# A nanobody against an EF-Tu/EF1A C-terminal domain protein

The target was a bacterial protein containing a translation elongation factor EF-Tu/EF1A C-terminal domain. The site lay across its β-strands and adjoining loops. Because structures and outcomes were computed, every effect on binding should be read as a prediction.

Target sequence: MSHFHRPPDVEALVEFLPTSEGGKERSVRSGYRPNHLVAQNLLTSGHHEYLDKESVAPGESAKAQIWFLSPEQYPGCMWEGRVVRVQEGSRLVGHATITKVLNALLEKI

Starting nanobody: QVKLQESGGGLVQPGGSLRLSCASSVPVGRIYLLGWYRQAPGKQRELVAGILNLGETFYADSVKGRFTISRDDAKNTVFLQMNSLTTEDTAVYYCNANLIRGTEIIQYWGQGTQVTVSS

Predicted starting complex, target first:
Amino acid sequence: MSHFHRPPDVEALVEFLPTSEGGKERSVRSGYRPNHLVAQNLLTSGHHEYLDKESVAPGESAKAQIWFLSPEQYPGCMWEGRVVRVQEGSRLVGHATITKVLNALLEKI
Amino acid sequence: QVKLQESGGGLVQPGGSLRLSCASSVPVGRIYLLGWYRQAPGKQRELVAGILNLGETFYADSVKGRFTISRDDAKNTVFLQMNSLTTEDTAVYYCNANLIRGTEIIQYWGQGTQVTVSS
Repeated sequence: MSHFHRPPDVEALVEFLPTSEGGKERSVRSGYRPNHLVAQNLLTSGHHEYLDKESVAPGESAKAQIWFLSPEQYPGCMWEGRVVRVQEGSRLVGHATITKVLNALLEKI
Repeated sequence: QVKLQESGGGLVQPGGSLRLSCASSVPVGRIYLLGWYRQAPGKQRELVAGILNLGETFYADSVKGRFTISRDDAKNTVFLQMNSLTTEDTAVYYCNANLIRGTEIIQYWGQGTQVTVSS
């Protein structure tokens, strides 16, 4: 199912590592779909839509809405203030700090 | 090991102000995310405010415009300025630190300080 048929799962502040610290070489735009470490040993892709920038360079941050792949497989894993690894494969490219949990299935009780 | 110690809680009248402090045993500039959470009786602990190491801040909707998080690197202290307090702000307030250690994100919590808003 396309993430565009439902509300986002979370809002987050996404901060990308500088290239000099092993981050990406190029900027990203809305539609970027990195992996997120949502539980121990569980990476899942999530679609980013950036609310405050058209393009986010390495070393920058942006406000994002994120749609995760198959959120029903990892319920109760999100809370406001959670810091989540953002990866391309095993490569760390940034961190997402969750500022709102919009999908109640993901909300930690 | 990071130790966090809150102070500045107490009793205050509605409409009043209070400033909470959280002293850190390590330089706050080495902490990725510092935050304040609160827990009212019978409720879940909730985020109040956060400040990232690069200075970006964020707030719960219920406190936005009334509360301000800040930090003083020279004092190794994070602050929460609380203005226009209402009885809905009554809770135990906790300081929280998130450190990035390699692939891990390690959280530390303070013991909490009571804030009571009452006539």

Numbering runs sequentially along each chain rather than by an antibody scheme. All mutations were in the binder, and each mutant was compared with its parent sequence, the best design so far.

## CDR2 and its neighboring loops

L52M/L54T changed CDR2 leucines that rested on target L13 and E15, respectively. Bearing these mutations, the binder was predicted to bind far less strongly. No reliable binding arrangement emerged to explain why.

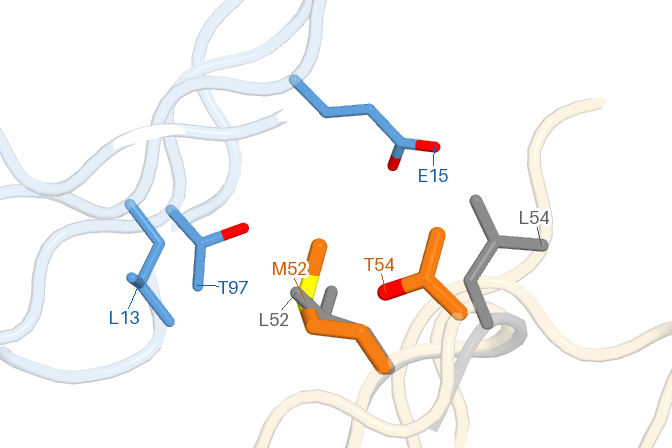
L52M/L54T near target L13, E15 and T97, with old side chains gray, new ones orange and target residues blue. Dashes in these pictures mark polar contacts in a single prediction; only those that persist from model to model count as bonds in the text.

L33W/F58D replaced a CDR1 leucine touching target V83 and a CDR2 ring covering target T97 and T99. Computed affinity was far lower, and the binder's placement was uncertain. Crowding by tryptophan or loss of the ring could have been responsible.

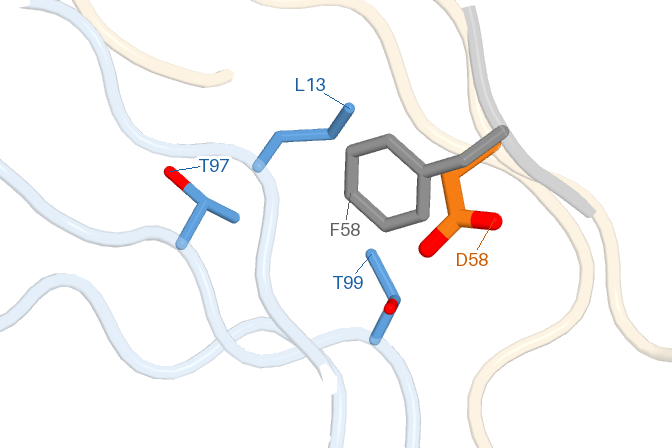
F58D laid onto the parent's pose, near target L13, T97 and T99.

L33I/L54F/I100H/T103Y spanned all three CDRs, altering residues that touched target V83, E15, H95 and R85, respectively. This form was expected to grip much less tightly. Without a dependable model, no mutation could be singled out.

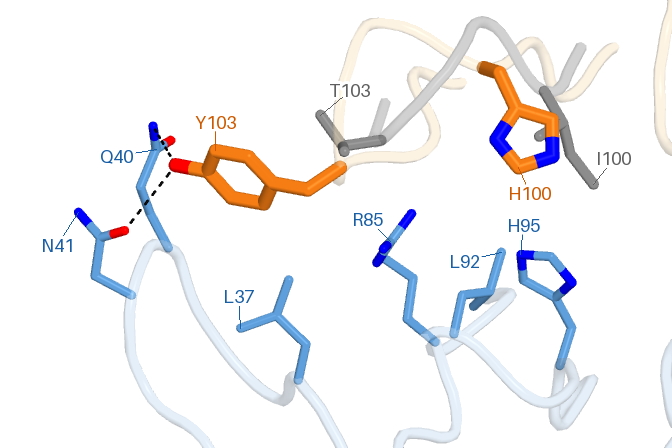
T103Y and I100H near target R85, L92 and H95.

## The target backbone and R85

In L33N/L54K/N98Q/E104D, binder L33 and N98 had leaned on target V83 and binder L54 on target E15, while E104 in CDR3 had no steady partner. With these mutations, the binder was predicted to bind more strongly, and it became the parent sequence. Binder N33 hydrogen-bonded to the target backbone at G81, and binder Q98 did so at G81 and V83. Binder K54 formed a salt bridge with target E15. Satisfying these polar groups probably helped, although no mutation was tested alone.

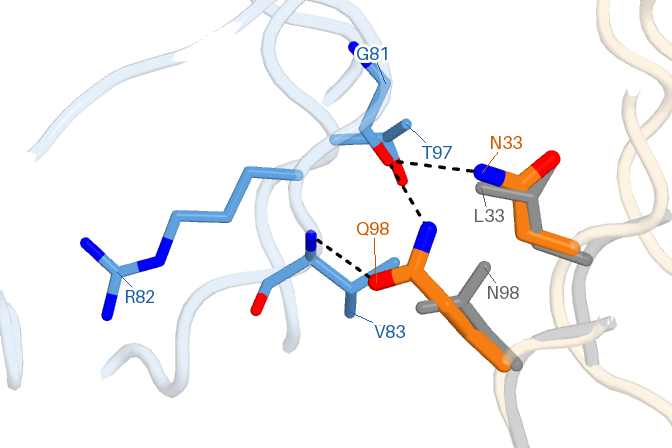
N98Q and L33N near target G81, R82 and V83.

Q98N/T103G shortened that backbone-binding glutamine and removed the CDR3 side chain lying against target R85. Modeled affinity fell far below the parent's. Binder G103 made backbone hydrogen bonds to target R85 and H95, and binder D104 paired with that arginine, but binder positions 33 and 98 lost their bonds to the target backbone. Asparagine, one methylene shorter than glutamine, apparently could not reach.

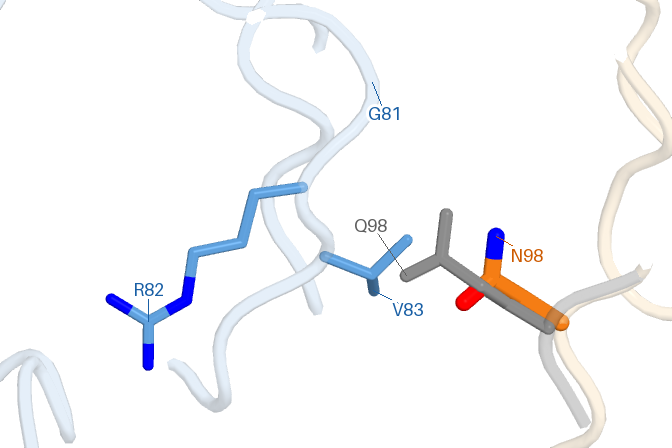
Q98N near target G81, R82 and V83.

T103G/I105V combined the same glycine with trimming of a CDR3 isoleucine that touched target V83 and V84. This form was predicted to grip more tightly and was carried forward. Binder V105 retained target V83, the glycine backbone again bonded to target R85 and H95, and binder D104 gained its salt bridge. Glycine plausibly let the loop settle closer, which pointed to Q98N as the previous mutant's liability.

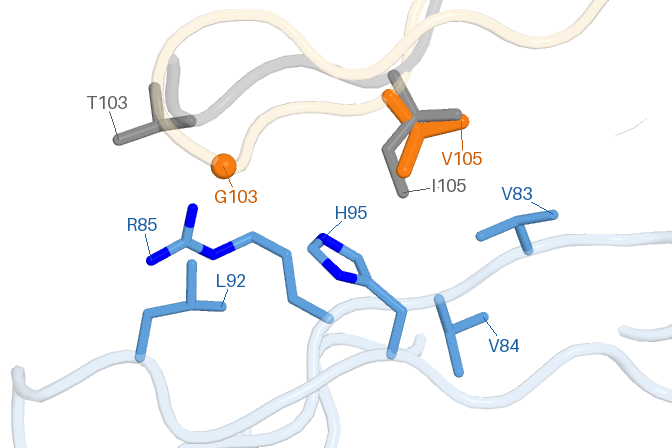
I105V and T103G near target V83, V84, R85 and H95.

N33V/N53F/I100E/G103A altered binder N33, bonded to target G81; N53, grazing target E15; I100, against target H95; and G103, bonded to target R85 and H95. So mutated, the binder was expected to bind far less strongly. Its E100 gained a salt bridge to target R85, but its D104 and K54 lost theirs. Valine could not bond to target G81, and alanine gave up target H95. These losses seemingly outweighed the gains.

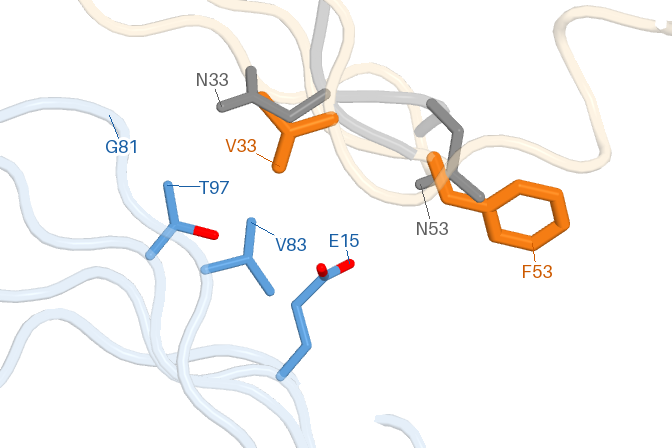
N33V and N53F near target E15, G81, V83 and T97.

## The surface around target E15

Y32F/L52N removed a CDR1 hydroxyl bonded to target E15 and replaced a leucine that by then rested on target T97. Predicted affinity was higher, making this the parent sequence. Binder F32 kept the ring's contacts with target E15, V83 and H95, while binder N52 hydrogen-bonded to the glutamate, perhaps taking over the hydroxyl's role. Binder N33 switched from target G81 and V83 to T97. Binder Q44 and K54 bonded to the backbone of target I109 and G59, respectively, and binder Y37 lost its bond to target E80.

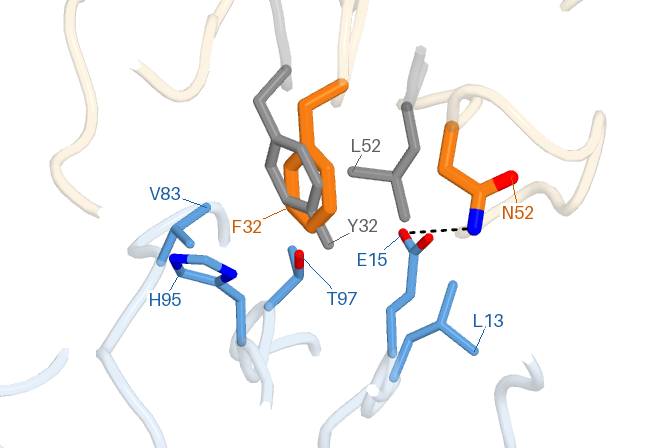
Y32F and L52N near target E15, V83, H95 and T97.

F32Y/D104E restored the hydroxyl to that ring and lengthened the acid paired with target R85. This form was computed to grip less tightly. The acid kept its salt bridge, and binder Y32 and K54 both bonded to target E15, but binder N52 no longer nestled against it. The contacts did not clearly explain the decline.

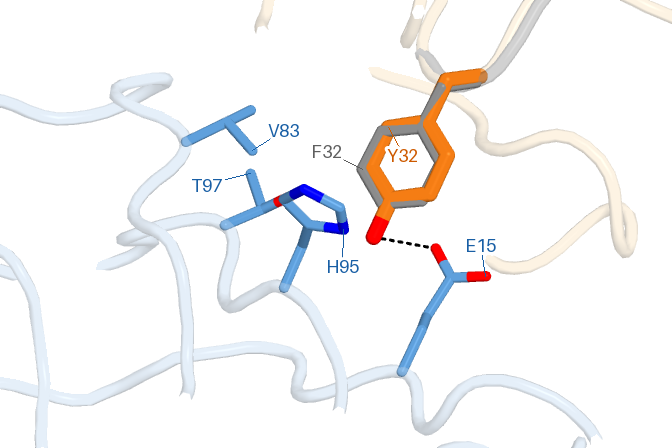
F32Y near target E15, V83 and H95.

F32N/D104E lengthened the same acid and exchanged the ring over target E15, V83 and H95 for a small amide. Bearing this pair, the binder was predicted to bind far less strongly, and it could not be placed reliably. Since the preceding mutant shared D104E, the steeper decline suggested that the ring mattered.

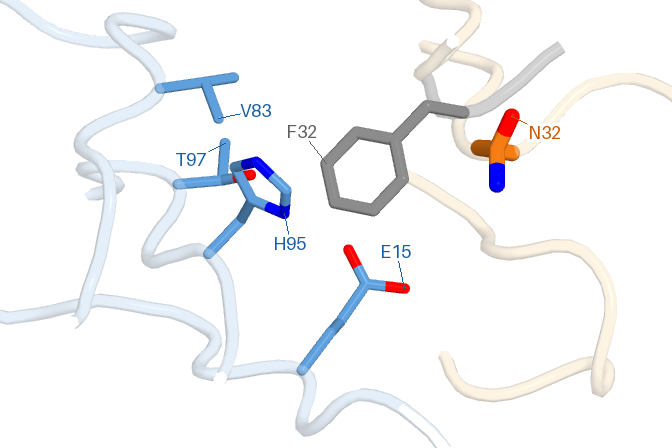
F32N near target E15, V83 and H95.

## CDR1 and CDR3 across the strands

F32L/N33Y/E56Q/G103Y replaced that ring along with binder N33, bonded to target T97; E56, contacting target L13 and S61; and G103, bonded to target R85 and H95. Computed affinity was far lower, with no trustworthy pose. The tyrosines may have been too bulky, but the cause remained unresolved.

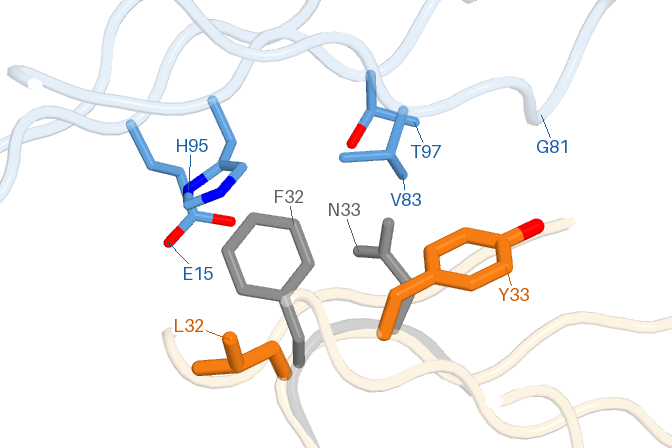
N33Y and F32L laid onto the parent's pose, near target E15, V83 and T97.

N33H/G103Y again enlarged the residues bonded to target T97 and to target R85 and H95. The modeled grip was much looser. Binder H33 bonded to target E15, while binder Y103 lay against target L37 and R85 without glycine's backbone bonds. Framework E46 approached the like-charged target E80, suggesting that added bulk had shifted the binder.

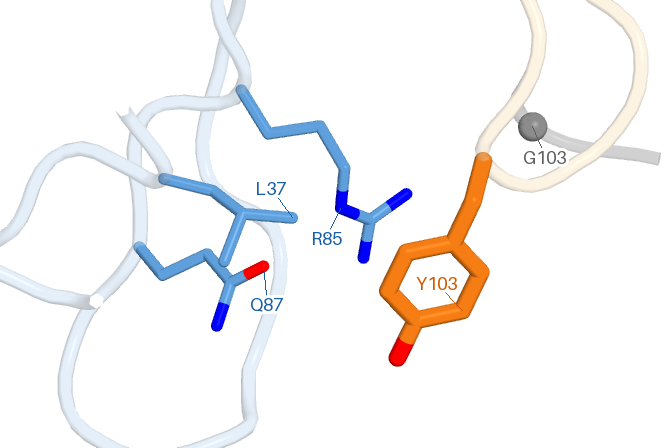
G103Y near target L37, R85 and Q87, with the parent laid onto the mutant's pose.

K54G/D104Y removed the lysine bonded to the backbone of target G59 and the aspartate paired with target R85. With these mutations, the binder was expected to bind far less strongly. Glycine found no steady partner, and tyrosine merely rested against the arginine, probably a poor substitute for an opposite charge.

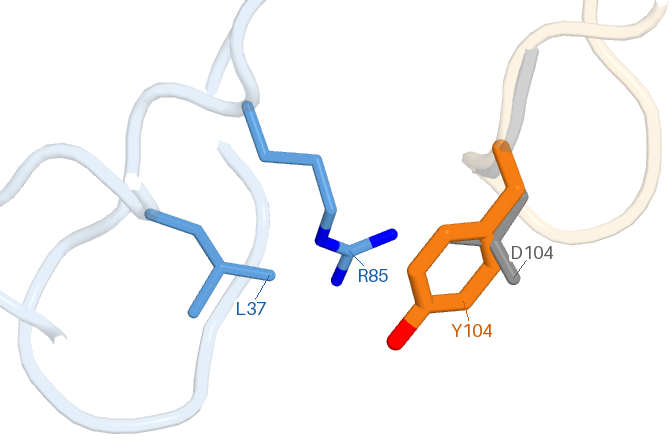
D104Y near target L37 and R85.

F32L/F58G removed the rings covering target E15, V83 and H95 and target T97 and T99. Predicted affinity was far lower, and no convincing complex formed. Loss of broad aromatic contact was a plausible cause.

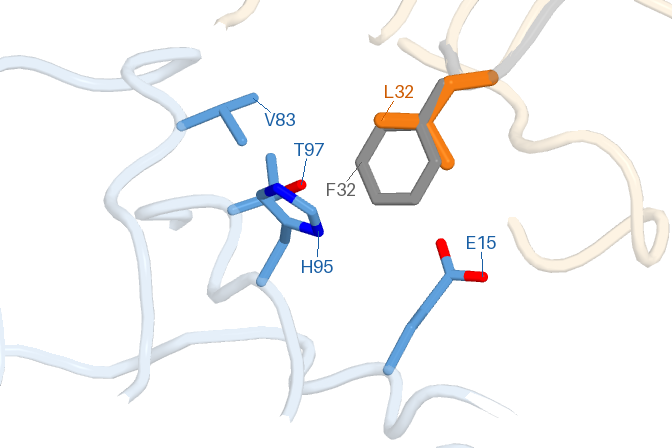
F32L laid onto the parent's pose, near target E15, V83 and H95.

F32Y/I100D/G102K/G103Q changed the CDR1 ring together with binder I100, against target H95; G102, brushing target R85; and G103, bonded to both. This form was predicted to grip much less tightly. Binder D100 bonded to both target residues, and the binder's K102 backbone to the arginine. However, binder Y32 retained only target H95, and binder Q103 lost glycine's bonds, so the new polar contacts apparently failed to compensate.

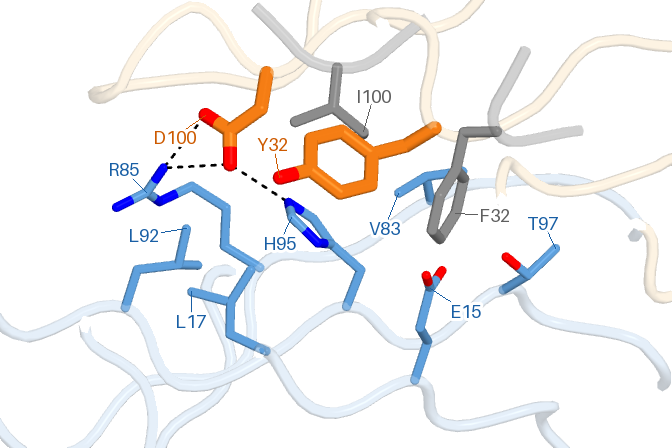
F32Y and I100D near target E15, V83, R85 and H95.

F32L/D104I put aliphatic side chains in place of the ring over target V83 and the acid paired with target R85. Carrying both, the binder was computed to bind far less strongly. Its position was uncertain, and either the missing ring or the missing charge could have contributed.

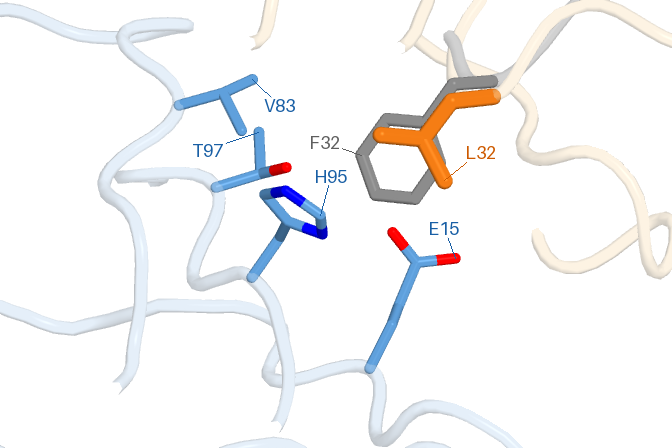
F32L near target E15, V83, H95 and T97.

## The whole interface

The best design carried Y32F/L33N/L52N/L54K/N98Q/T103G/E104D/I105V and was predicted to bind far more strongly than the starting nanobody, with a confidently modeled interface.

Final sequence: QVKLQESGGGLVQPGGSLRLSCASSVPVGRIFNLGWYRQAPGKQRELVAGINNKGETFYADSVKGRFTISRDDAKNTVFLQMNSLTTEDTAVYYCNAQLIRGGDVIQYWGQGTQVTVSS

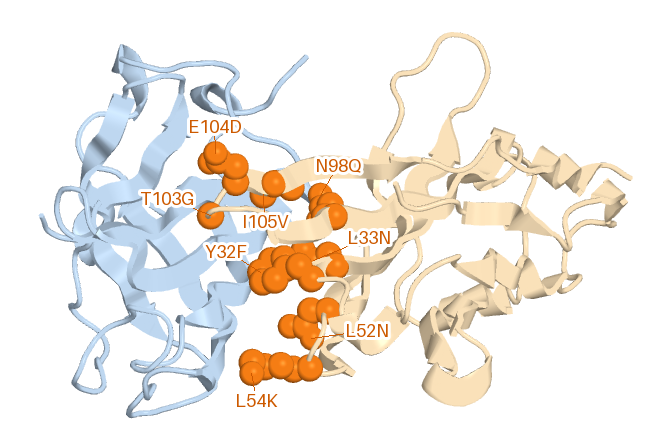
The final complex, with the target pale blue, the binder pale orange and mutated side chains as orange spheres.

The predictions favored nonpolar contact across the strands: phenylalanine at binder position 32 over target V83 and H95, another at 58 over target T97 and T99, and aliphatic residues at 100 and 105. Around these, they favored binder amides at 33, 52 and 98 for target T97, E15 and the G81 backbone, with glutamine's reach at 98. Binder K54 supplied a bond to the backbone of target G59, while target R85 was best served by glycine at binder position 103 and aspartate at 104.

The models disfavored mutants that removed either ring, enlarged binder position 103, placed bulky rings at 33, shortened 98 or removed the charge at 104. Because mutations always came in groups, these preferences remained inferences, and an added salt bridge did not rescue predicted binding when established contacts were lost.